Nanobody variants against a bacterial Roadblock/LAMTOR2 domain-containing protein

Target, a bacterial Roadblock/LAMTOR2 domain-containing protein: MTEIQKILAEFTNIEGVHTACLVGRDGFLLDSLARAGIDSEMIGAIASSGFGSAESMGNQLGQGDLRMTMFEFANGPVMFAPVGEEAFLVIVADQETNLGWIRISIKKNSKKIQQVAAL

Starting nanobody, numbered sequentially along the chain: EVQLVESGGGVVQPGGSLRLSCAASGFTSSNYAMYWYRQAAGIERELIASISSRGRTRYVDSVKGRFTISRDNSENTMYLQMNSLRAEDTGLYYCAAVEVRVGYPNQFYWGQGTLVTVSS

Computed backbone of the complex, before any changes:
């Protein structure tokens, strides 16, 4: 496992979390841990637009920098969080996951990922 | 508006080399990732290499050490240097790119493909 993947494993070890990706704001997949059959490259390409739009919304509404966003889907949440100025995390989980644990893990690990990925 | 045009495909013997090019035009910024896919007859396209706008690269295991992806942002061109070619590398090679535009859906663009045939 890469050093980035070791940190991403802290997310996938949370009950219900099955996918964790580090994605560049240009859509490039920097690294991932995902279940077999998950196309992490496509996740990166799709998610980057949503992340950029969330940042733009916060700026236009005067709410400041984006810290985290969540989309709640029928089968579970997808969460994004910034990692420095060049990247962001994508966390995908089942309905039964603990959102509080995911949020805590994002706060705990964001700087570590940034340092290890040289972001 | 965005166009991707591949070139450099051809017929080569096993163990040989080819260099593919992908000329990109119509992007509104330089902040886009680019990709090489290949497709053998009757099989789905598979990603083989990708490159970020900043030059970070990723490869699938089957091409690591043999293929090198690169880009020249001043020419808006991506390359794939293919060395130690094998018969199983035969297929159509596609250039792809994603344009990330804030406030708009991402668009994933494809070239027309260039044919690589590895045969004795």
């Amino acid at each position: 496992m890469t050093e980035i993947q070791k940190i991403l494993a802290e997310f996938t070890n949370i009950e219900g979390v099955h996918t964790a990706c580090l994605v560049g704001r240009d859509g490039f997949l920097l690294d991932s841990l995902a279940r077999a059959g998950i196309d992490s490259e496509m996740i990166g390409a799709i998610a980057s637009s949503g992340f950029g739009s969330a940042e733009s919304m916060g700026n236009q509404l005067g709410q400041g920098d984006l810290r985290m966003t969540m989309f709640e889907f029928a089968n579970g949440p997808v969460m994004f969080a910034p990692v420095g100025e060049e990247a962001f995390l994508v966390i995908v989980a089942d309905q039964e996951t603990n959102l509080g644990w995911i949020r805590i893990s994002i706060k705990k690990n964001s700087k570590k990922i940034q340092q290890v990925a040289a972001l | 508006e965005v166009q991707l045009v591949e070139s450099g495909g051809g017929v080569v013997q096993p163990g040989g080399s080819l260099r593919l090019s992908c000329a990109a035009s119509g992007f509104t910024s330089s902040n886009y990732a680019m990709y090489w896919y290949r497709q053998a007859a009757g099989i789905e396209r598979e990603l083989i290499a990708s490159i970020s706008s900043r030059g970070r690269t990723r490869y699938v295991d089957s091409v690591k050490g043999r293929f090198t992806i690169s880009r020249d942002n001043s020419e808006n061109t991506m390359y794939l240097q293919m060395n130690s070619l094998r018969a199983e590398d035969t297929g159509l090679y596609y250039c792809a790119a994603v344009e990330v535009r804030v406030g708009y859906p991402n668009q994933f663009y494809w070239g027309q493909g260039t044919l690589v045939t590895v045969s004795s």

All structures and binding outcomes described here were predicted by computation, and none was measured.

The first variant was p.Asn106Leu, in CDR3. The binder's Asn106 had hydrogen-bonded to Ser48, Ser49 and the backbone of Ala45 on a target helix. The substitution was predicted to be harmless but no help, so the starting nanobody remained the working design. Leucine lay against target Ala45 and Ile46, while binder Ala33 lost its backbone hydrogen bond to target Asp26 and binder Phe108 lost contact with target Ala45. The new nonpolar contact may have roughly offset these losses.

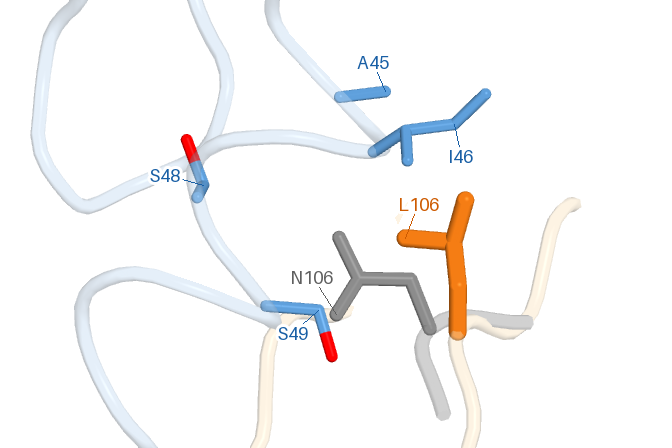
The p.Asn106Leu site, with the old side chain in gray, the new one in orange, and target Ala45, Ile46, Ser48 and Ser49 in blue. Only one of the repeated predictions is pictured each time, with dashes for its possible hydrogen bonds; the discussion ignores those that don't recur across predictions.

In CDR1, p.Asn31His replaced an asparagine that rested against Asp26 in a target loop. The calculation disfavored this variant, and it was set aside. Its placement on the target was too uncertain to assign new contacts. The imidazole ring may have been harder to fit beside the loop than the smaller amide.

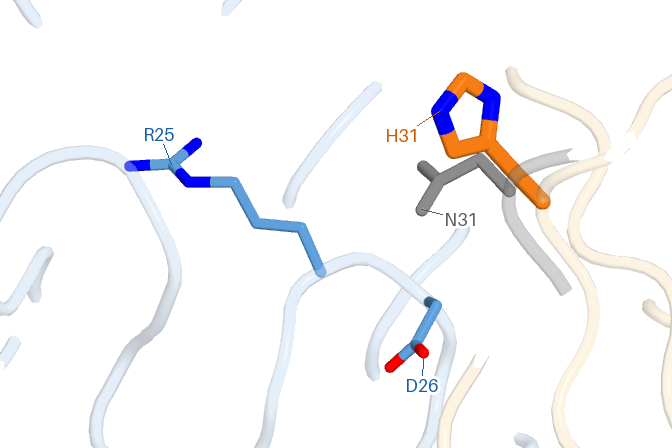
The p.Asn31His substitution beside target Arg25 and Asp26.

Next came p.Val102Arg, at a CDR3 position where valine touched target Gly52. It was predicted to bind worse than the working design. No dependable bound arrangement emerged. Because glycine has no side chain, a residue touching it lies close to the target's backbone, where a long, charged arginine might fit less easily than a compact valine.

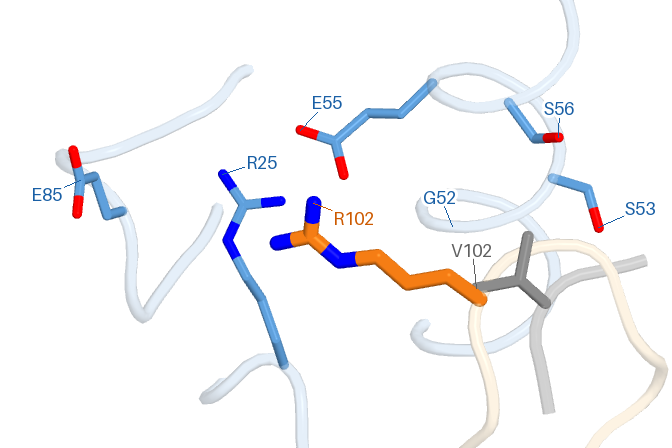
The p.Val102Arg variant laid onto the working design's pose, with target Arg25, Gly52, Ser53, Glu55, Ser56 and Glu85.

The substitution p.Val100Met altered another CDR3 valine, which contacted both the target's loop at Asp26 and its helix at Ser48. This variant scored below the working design and was dropped. The methionine's contacts could not be assigned reliably. One possibility was that a short, branched side chain suited the space between loop and helix better than a longer, flexible one.

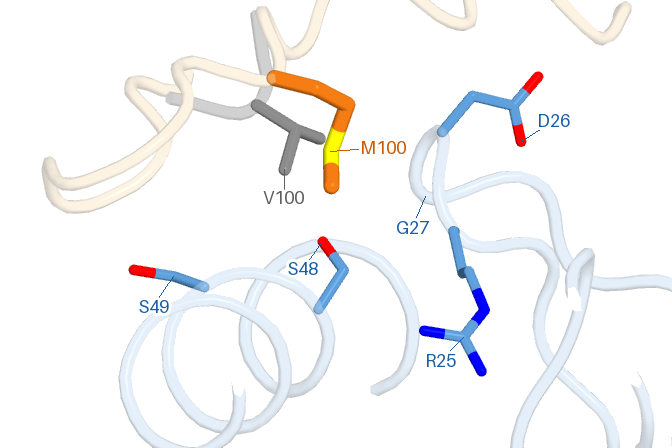
The p.Val100Met site among target Arg25, Asp26, Gly27, Ser48 and Ser49.

With p.Val102His, the valine next to target Gly52 became a polar aromatic residue. The change was computed to be unfavorable. The model did not settle on a binding geometry, leaving the cause open, although histidine shares with arginine both greater size and greater polarity than valine.

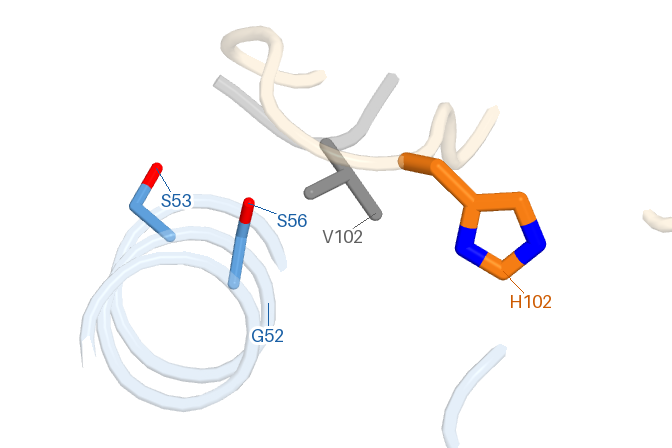
The p.Val102His substitution with target Gly52, Ser53 and Ser56.

The CDR1 variant p.Ala33Phe enlarged a residue that touched target Phe28 and formed a backbone-to-backbone hydrogen bond with target Asp26. It was predicted to be harmful, and alanine stayed. The resulting complex was poorly defined. A rigid phenyl ring may have been too large, or unsuitably shaped, for the space beside this target loop.

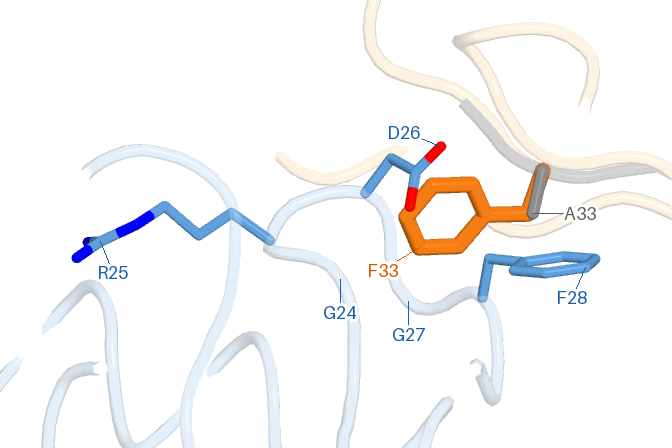
The p.Ala33Phe variant superimposed on the working design's pose, with the target stretch from Gly24 to Phe28.

At the same position, p.Ala33Gly removed the methyl group from the alanine beside target Asp26 and Phe28. This variant also scored below the working design. It gave no trustworthy picture of the interface. Glycine offers less nonpolar surface and makes the backbone more flexible, and either effect could have contributed.

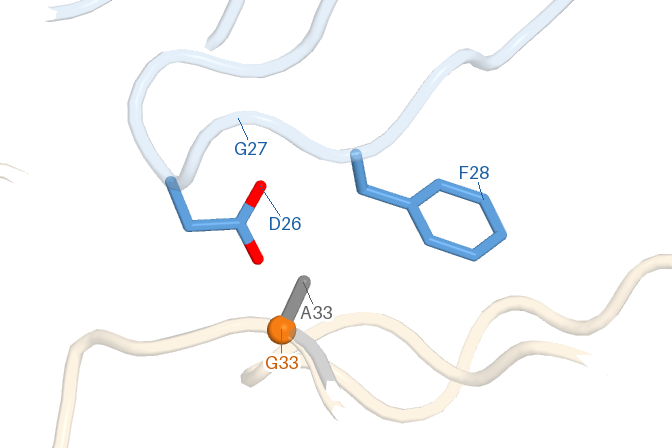
The p.Ala33Gly site next to target Asp26, Gly27 and Phe28.

In CDR3, p.Tyr104Pro replaced a tyrosine whose backbone hydrogen-bonded to target Ser49. The substitution was disfavored by the calculation and was not kept. New contacts could not be read with confidence. Proline lacks a backbone amide hydrogen and restricts backbone angles, so it may have disrupted that bond or reshaped the loop, though loss of the aromatic ring could also have mattered.

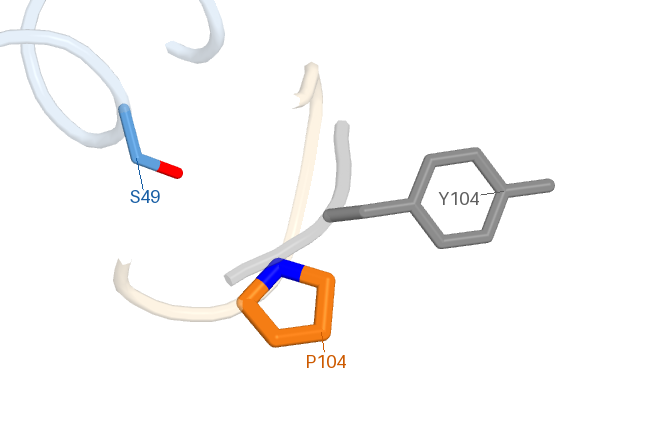
The p.Tyr104Pro substitution with target Ser49.

The variant p.Ser53Arg changed the binder's Ser53, in CDR2, which sat against target Asp26 and hydrogen-bonded to it through both backbone and side chain. Predicted binding was worse, so serine was retained. The nanobody's position on the target was uncertain. Although arginine can pair with aspartate, it may have been too long to do so from a position already so close.

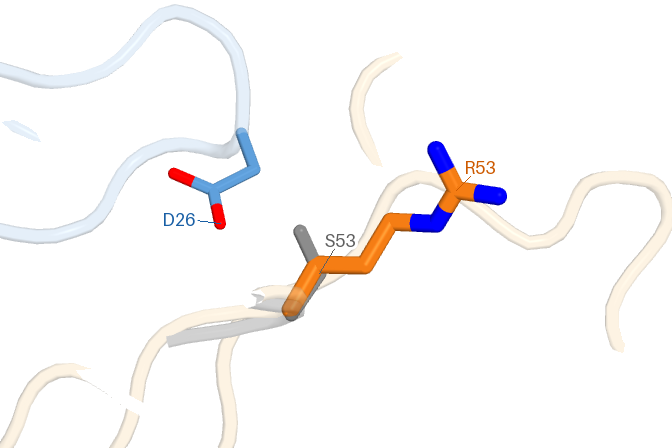
The binder's p.Ser53Arg substitution beside target Asp26.

Also in CDR2, p.Arg56Lys exchanged one positive side chain for another. The arginine had lain against target Phe28 and Leu30 and donated a hydrogen bond to the backbone of target Ala117. The exchange was computed to be unfavorable, and no reliable complex was obtained. Charge alone was apparently insufficient here, perhaps because lysine lacks the reach and the flat guanidinium surface of arginine.

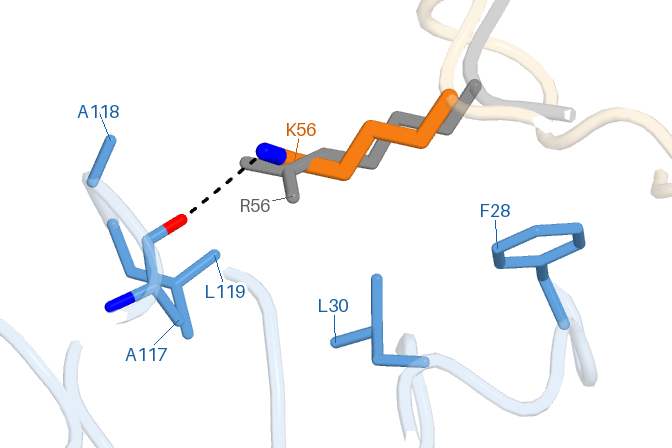
The p.Arg56Lys site with target Phe28, Leu30, Ala117, Ala118 and Leu119.

The next substitution, p.Ser52Lys, lengthened a CDR2 residue that touched target Phe28. It was predicted to be harmful and was discarded. Where the lysine would sit remained unresolved. A long, charged side chain could plausibly have crowded the aromatic ring, or been shielded from water without a compensating partner.

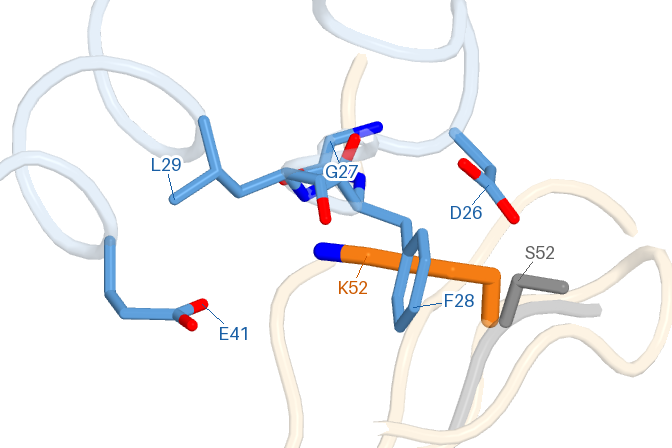
The p.Ser52Lys variant overlaid on the working design's pose, with target Asp26, Gly27, Phe28, Leu29 and Glu41.

In p.Val102Leu, the CDR3 valine touching target Gly52 gave way to a slightly longer aliphatic residue. The variant scored below the working design, which was still the starting nanobody. Its binding geometry was not established. Since leucine, histidine and arginine had all been disfavored, polarity alone could not explain the pattern, and valine's small size or its branching close to the backbone seemed the likelier requirement.

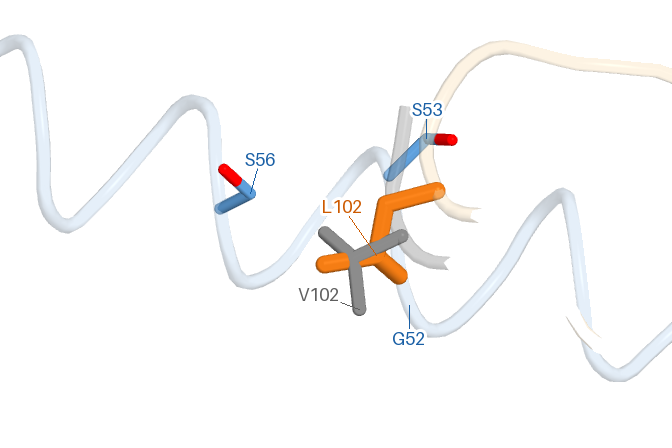
The p.Val102Leu substitution near target Gly52, Ser53 and Ser56.

The variant p.Ala33Ile put a branched aliphatic side chain in place of the CDR1 alanine that touched target Phe28 and bonded to the backbone of target Asp26. It was predicted to bind better and became the working design. Isoleucine nestled against target Gly27 and Phe28, without the backbone bond. Elsewhere, binder Tyr35 met target Glu41, binder Ser50 met target Phe28, and the backbone of binder Gly103 gained a hydrogen bond to target Ser49, while binder Ser53 lost its contacts with target Asp26. Isoleucine probably filled a space that alanine and glycine left open and that phenylalanine fitted poorly, though the wider rearrangement may have contributed too.

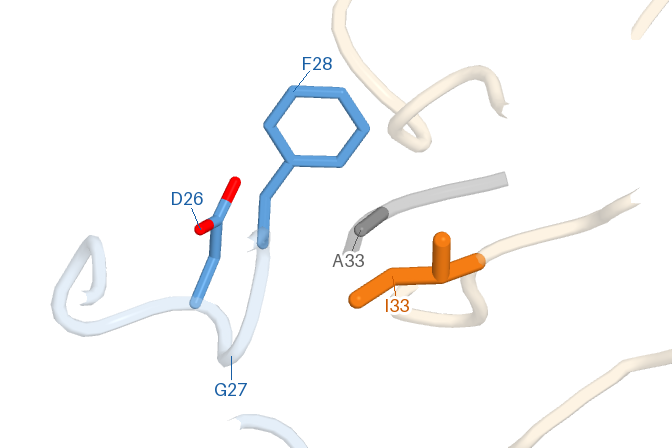
The p.Ala33Ile site with target Asp26, Gly27 and Phe28.

On this background, p.Arg58Tyr replaced a CDR2 arginine that contacted target Phe28 and Leu29, hydrogen-bonded to the backbone of target Leu30 and formed a salt bridge with target Glu41. The variant scored far below the working design, and arginine was kept. No credible bound arrangement was found. Tyrosine could in principle lie against Phe28, but it cannot supply a positive charge, and the loss of arginine's combined charge pairing and hydrogen bonding probably accounted for the large drop.

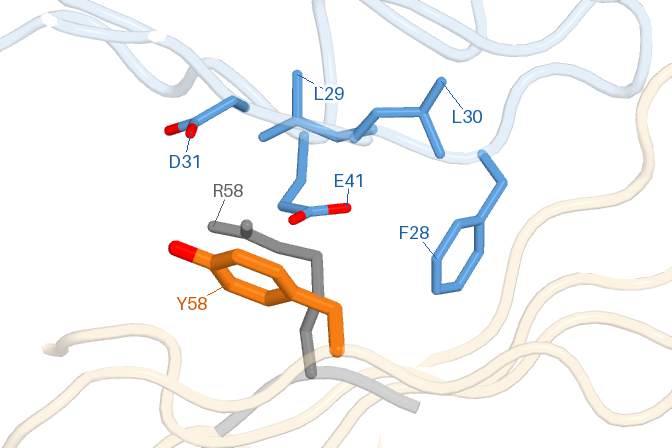
The p.Arg58Tyr substitution among target Phe28, Leu29, Leu30, Asp31 and Glu41.

The substitution p.Tyr35Ile changed the CDR1 tyrosine that now leaned on target Glu41. The calculation disfavored it, leaving the working design unchanged. Isoleucine made no consistent contact with the target, although binder Val100 picked up a contact with target Ala45. The shorter side chain apparently could not reach Glu41, and the gain elsewhere did not seem to compensate.

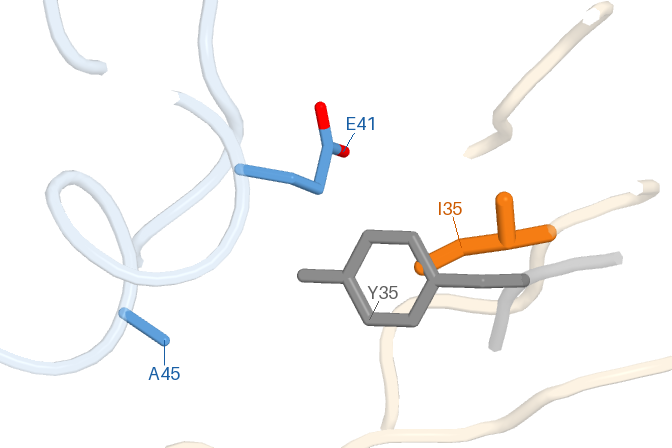
The p.Tyr35Ile site with target Glu41 and Ala45.

Back in CDR3, p.Asn106Tyr replaced an asparagine that, in the working design, hydrogen-bonded to target Ser48 and the backbone of target Ala45. The change was computed to be roughly neutral and was not carried forward. Tyrosine spread across target Met42, Ala45 and Ile46. Binder Arg54 gained a salt bridge with target Glu86, while binder Phe108 lost contact with target Met42. As with leucine at this position, hydrogen bonds seemed to have been traded about evenly for nonpolar contact with the helix.

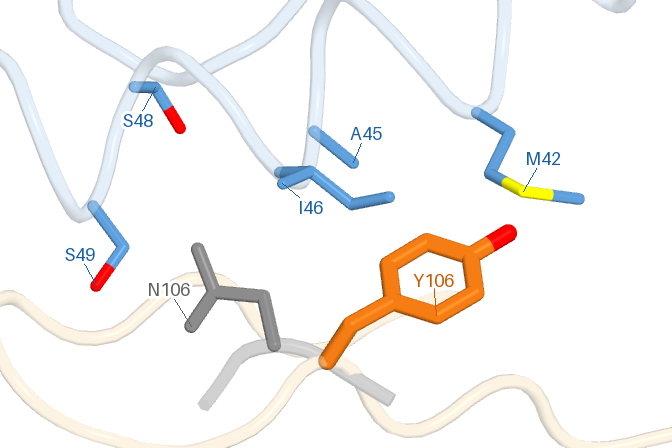
The p.Asn106Tyr substitution along target Met42, Ala45, Ile46, Ser48 and Ser49.

The variant p.Phe108Arg placed a charged residue where a CDR3 phenylalanine had touched target Met42. It was predicted to be helpful and joined p.Ala33Ile in the working design. Arginine kept the Met42 contact and added a salt bridge with target Asp39. Elsewhere, binder Val98 parted from target Ala45, binder Val102 parted from target Gly52, and binder Gly103 lost its backbone bond to target Ser49. The new charge pair likely outweighed these losses, with arginine's long side chain still covering some of the methionine.

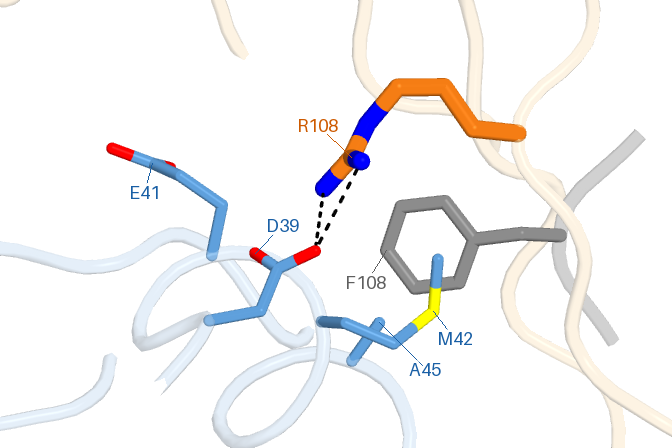
The p.Phe108Arg site with target Asp39, Glu41, Met42 and Ala45.

With p.Val98Ile, a CDR3 valine in contact with target Met42 grew by a methylene group. The calculation favored this variant, and it became the working design. Isoleucine reached target Glu41 as well as Met42, and binder Arg58 gained a salt bridge with target Asp31. The added bulk probably improved the fit against the helix while preserving valine's branching near the backbone.

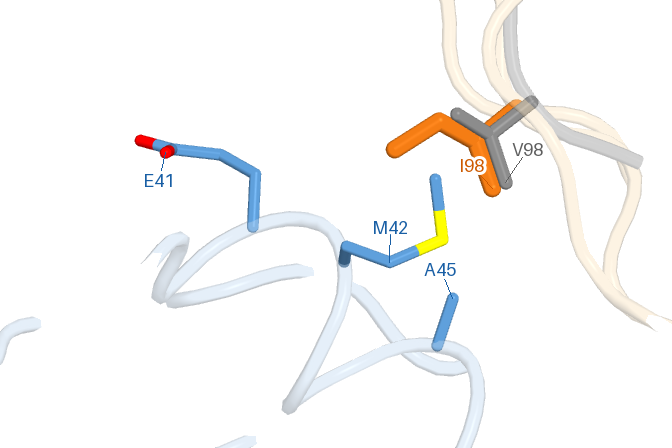
The p.Val98Ile substitution beside target Glu41, Met42 and Ala45.

The highest-ranked design of the series was p.Ala33Ile + p.Phe108Arg + p.Val98Ile. It was predicted to bind far better than the starting nanobody, and its interface was modelled with confidence.

Final sequence: EVQLVESGGGVVQPGGSLRLSCAASGFTSSNYIMYWYRQAAGIERELIASISSRGRTRYVDSVKGRFTISRDNSENTMYLQMNSLRAEDTGLYYCAAIEVRVGYPNQRYWGQGTLVTVSS

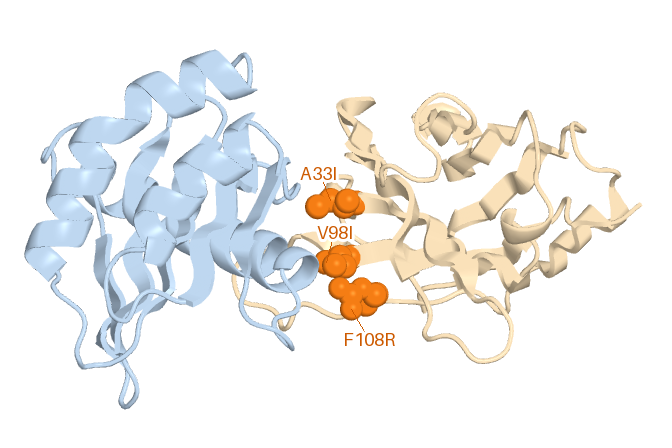
The whole final complex, with the target in pale blue, the binder in pale orange, and the side chains that differ from the start as orange spheres.

Taken together, the predictions favored a binder that covered both the target loop around Phe28 and the helical surface from Glu41 to Ser49. In the final model, binder Ile33, Ser50, Ser52, Arg56 and Arg58 gathered around target Phe28. Binder position 33 did best with a medium-sized, branched nonpolar side chain, and position 56 preferred arginine to lysine. Along the helix, binder Tyr35, Leu47 and Ile98 met target Glu41, while binder Val100 and Val102 met target Ala45 and Ser49, respectively. The calculations favored the reach of tyrosine at 35, isoleucine over valine at 98, and compact valines at 100 and 102. Binder position 106 was more tolerant, accepting asparagine, leucine or tyrosine about equally.

Positive charge was favored where it was modelled to pair with the target's acidic residues, as binder Arg58 did with Asp31 and Glu41 and binder Arg108 did with Asp39. It was no general advantage, since long basic residues were disfavored at binder positions 52, 53 and 102. The predictions also argued against histidine at 31, glycine or phenylalanine at 33, the larger side chains tried at 100 and 102, proline at 104 and, most strongly, replacing Arg58 with tyrosine.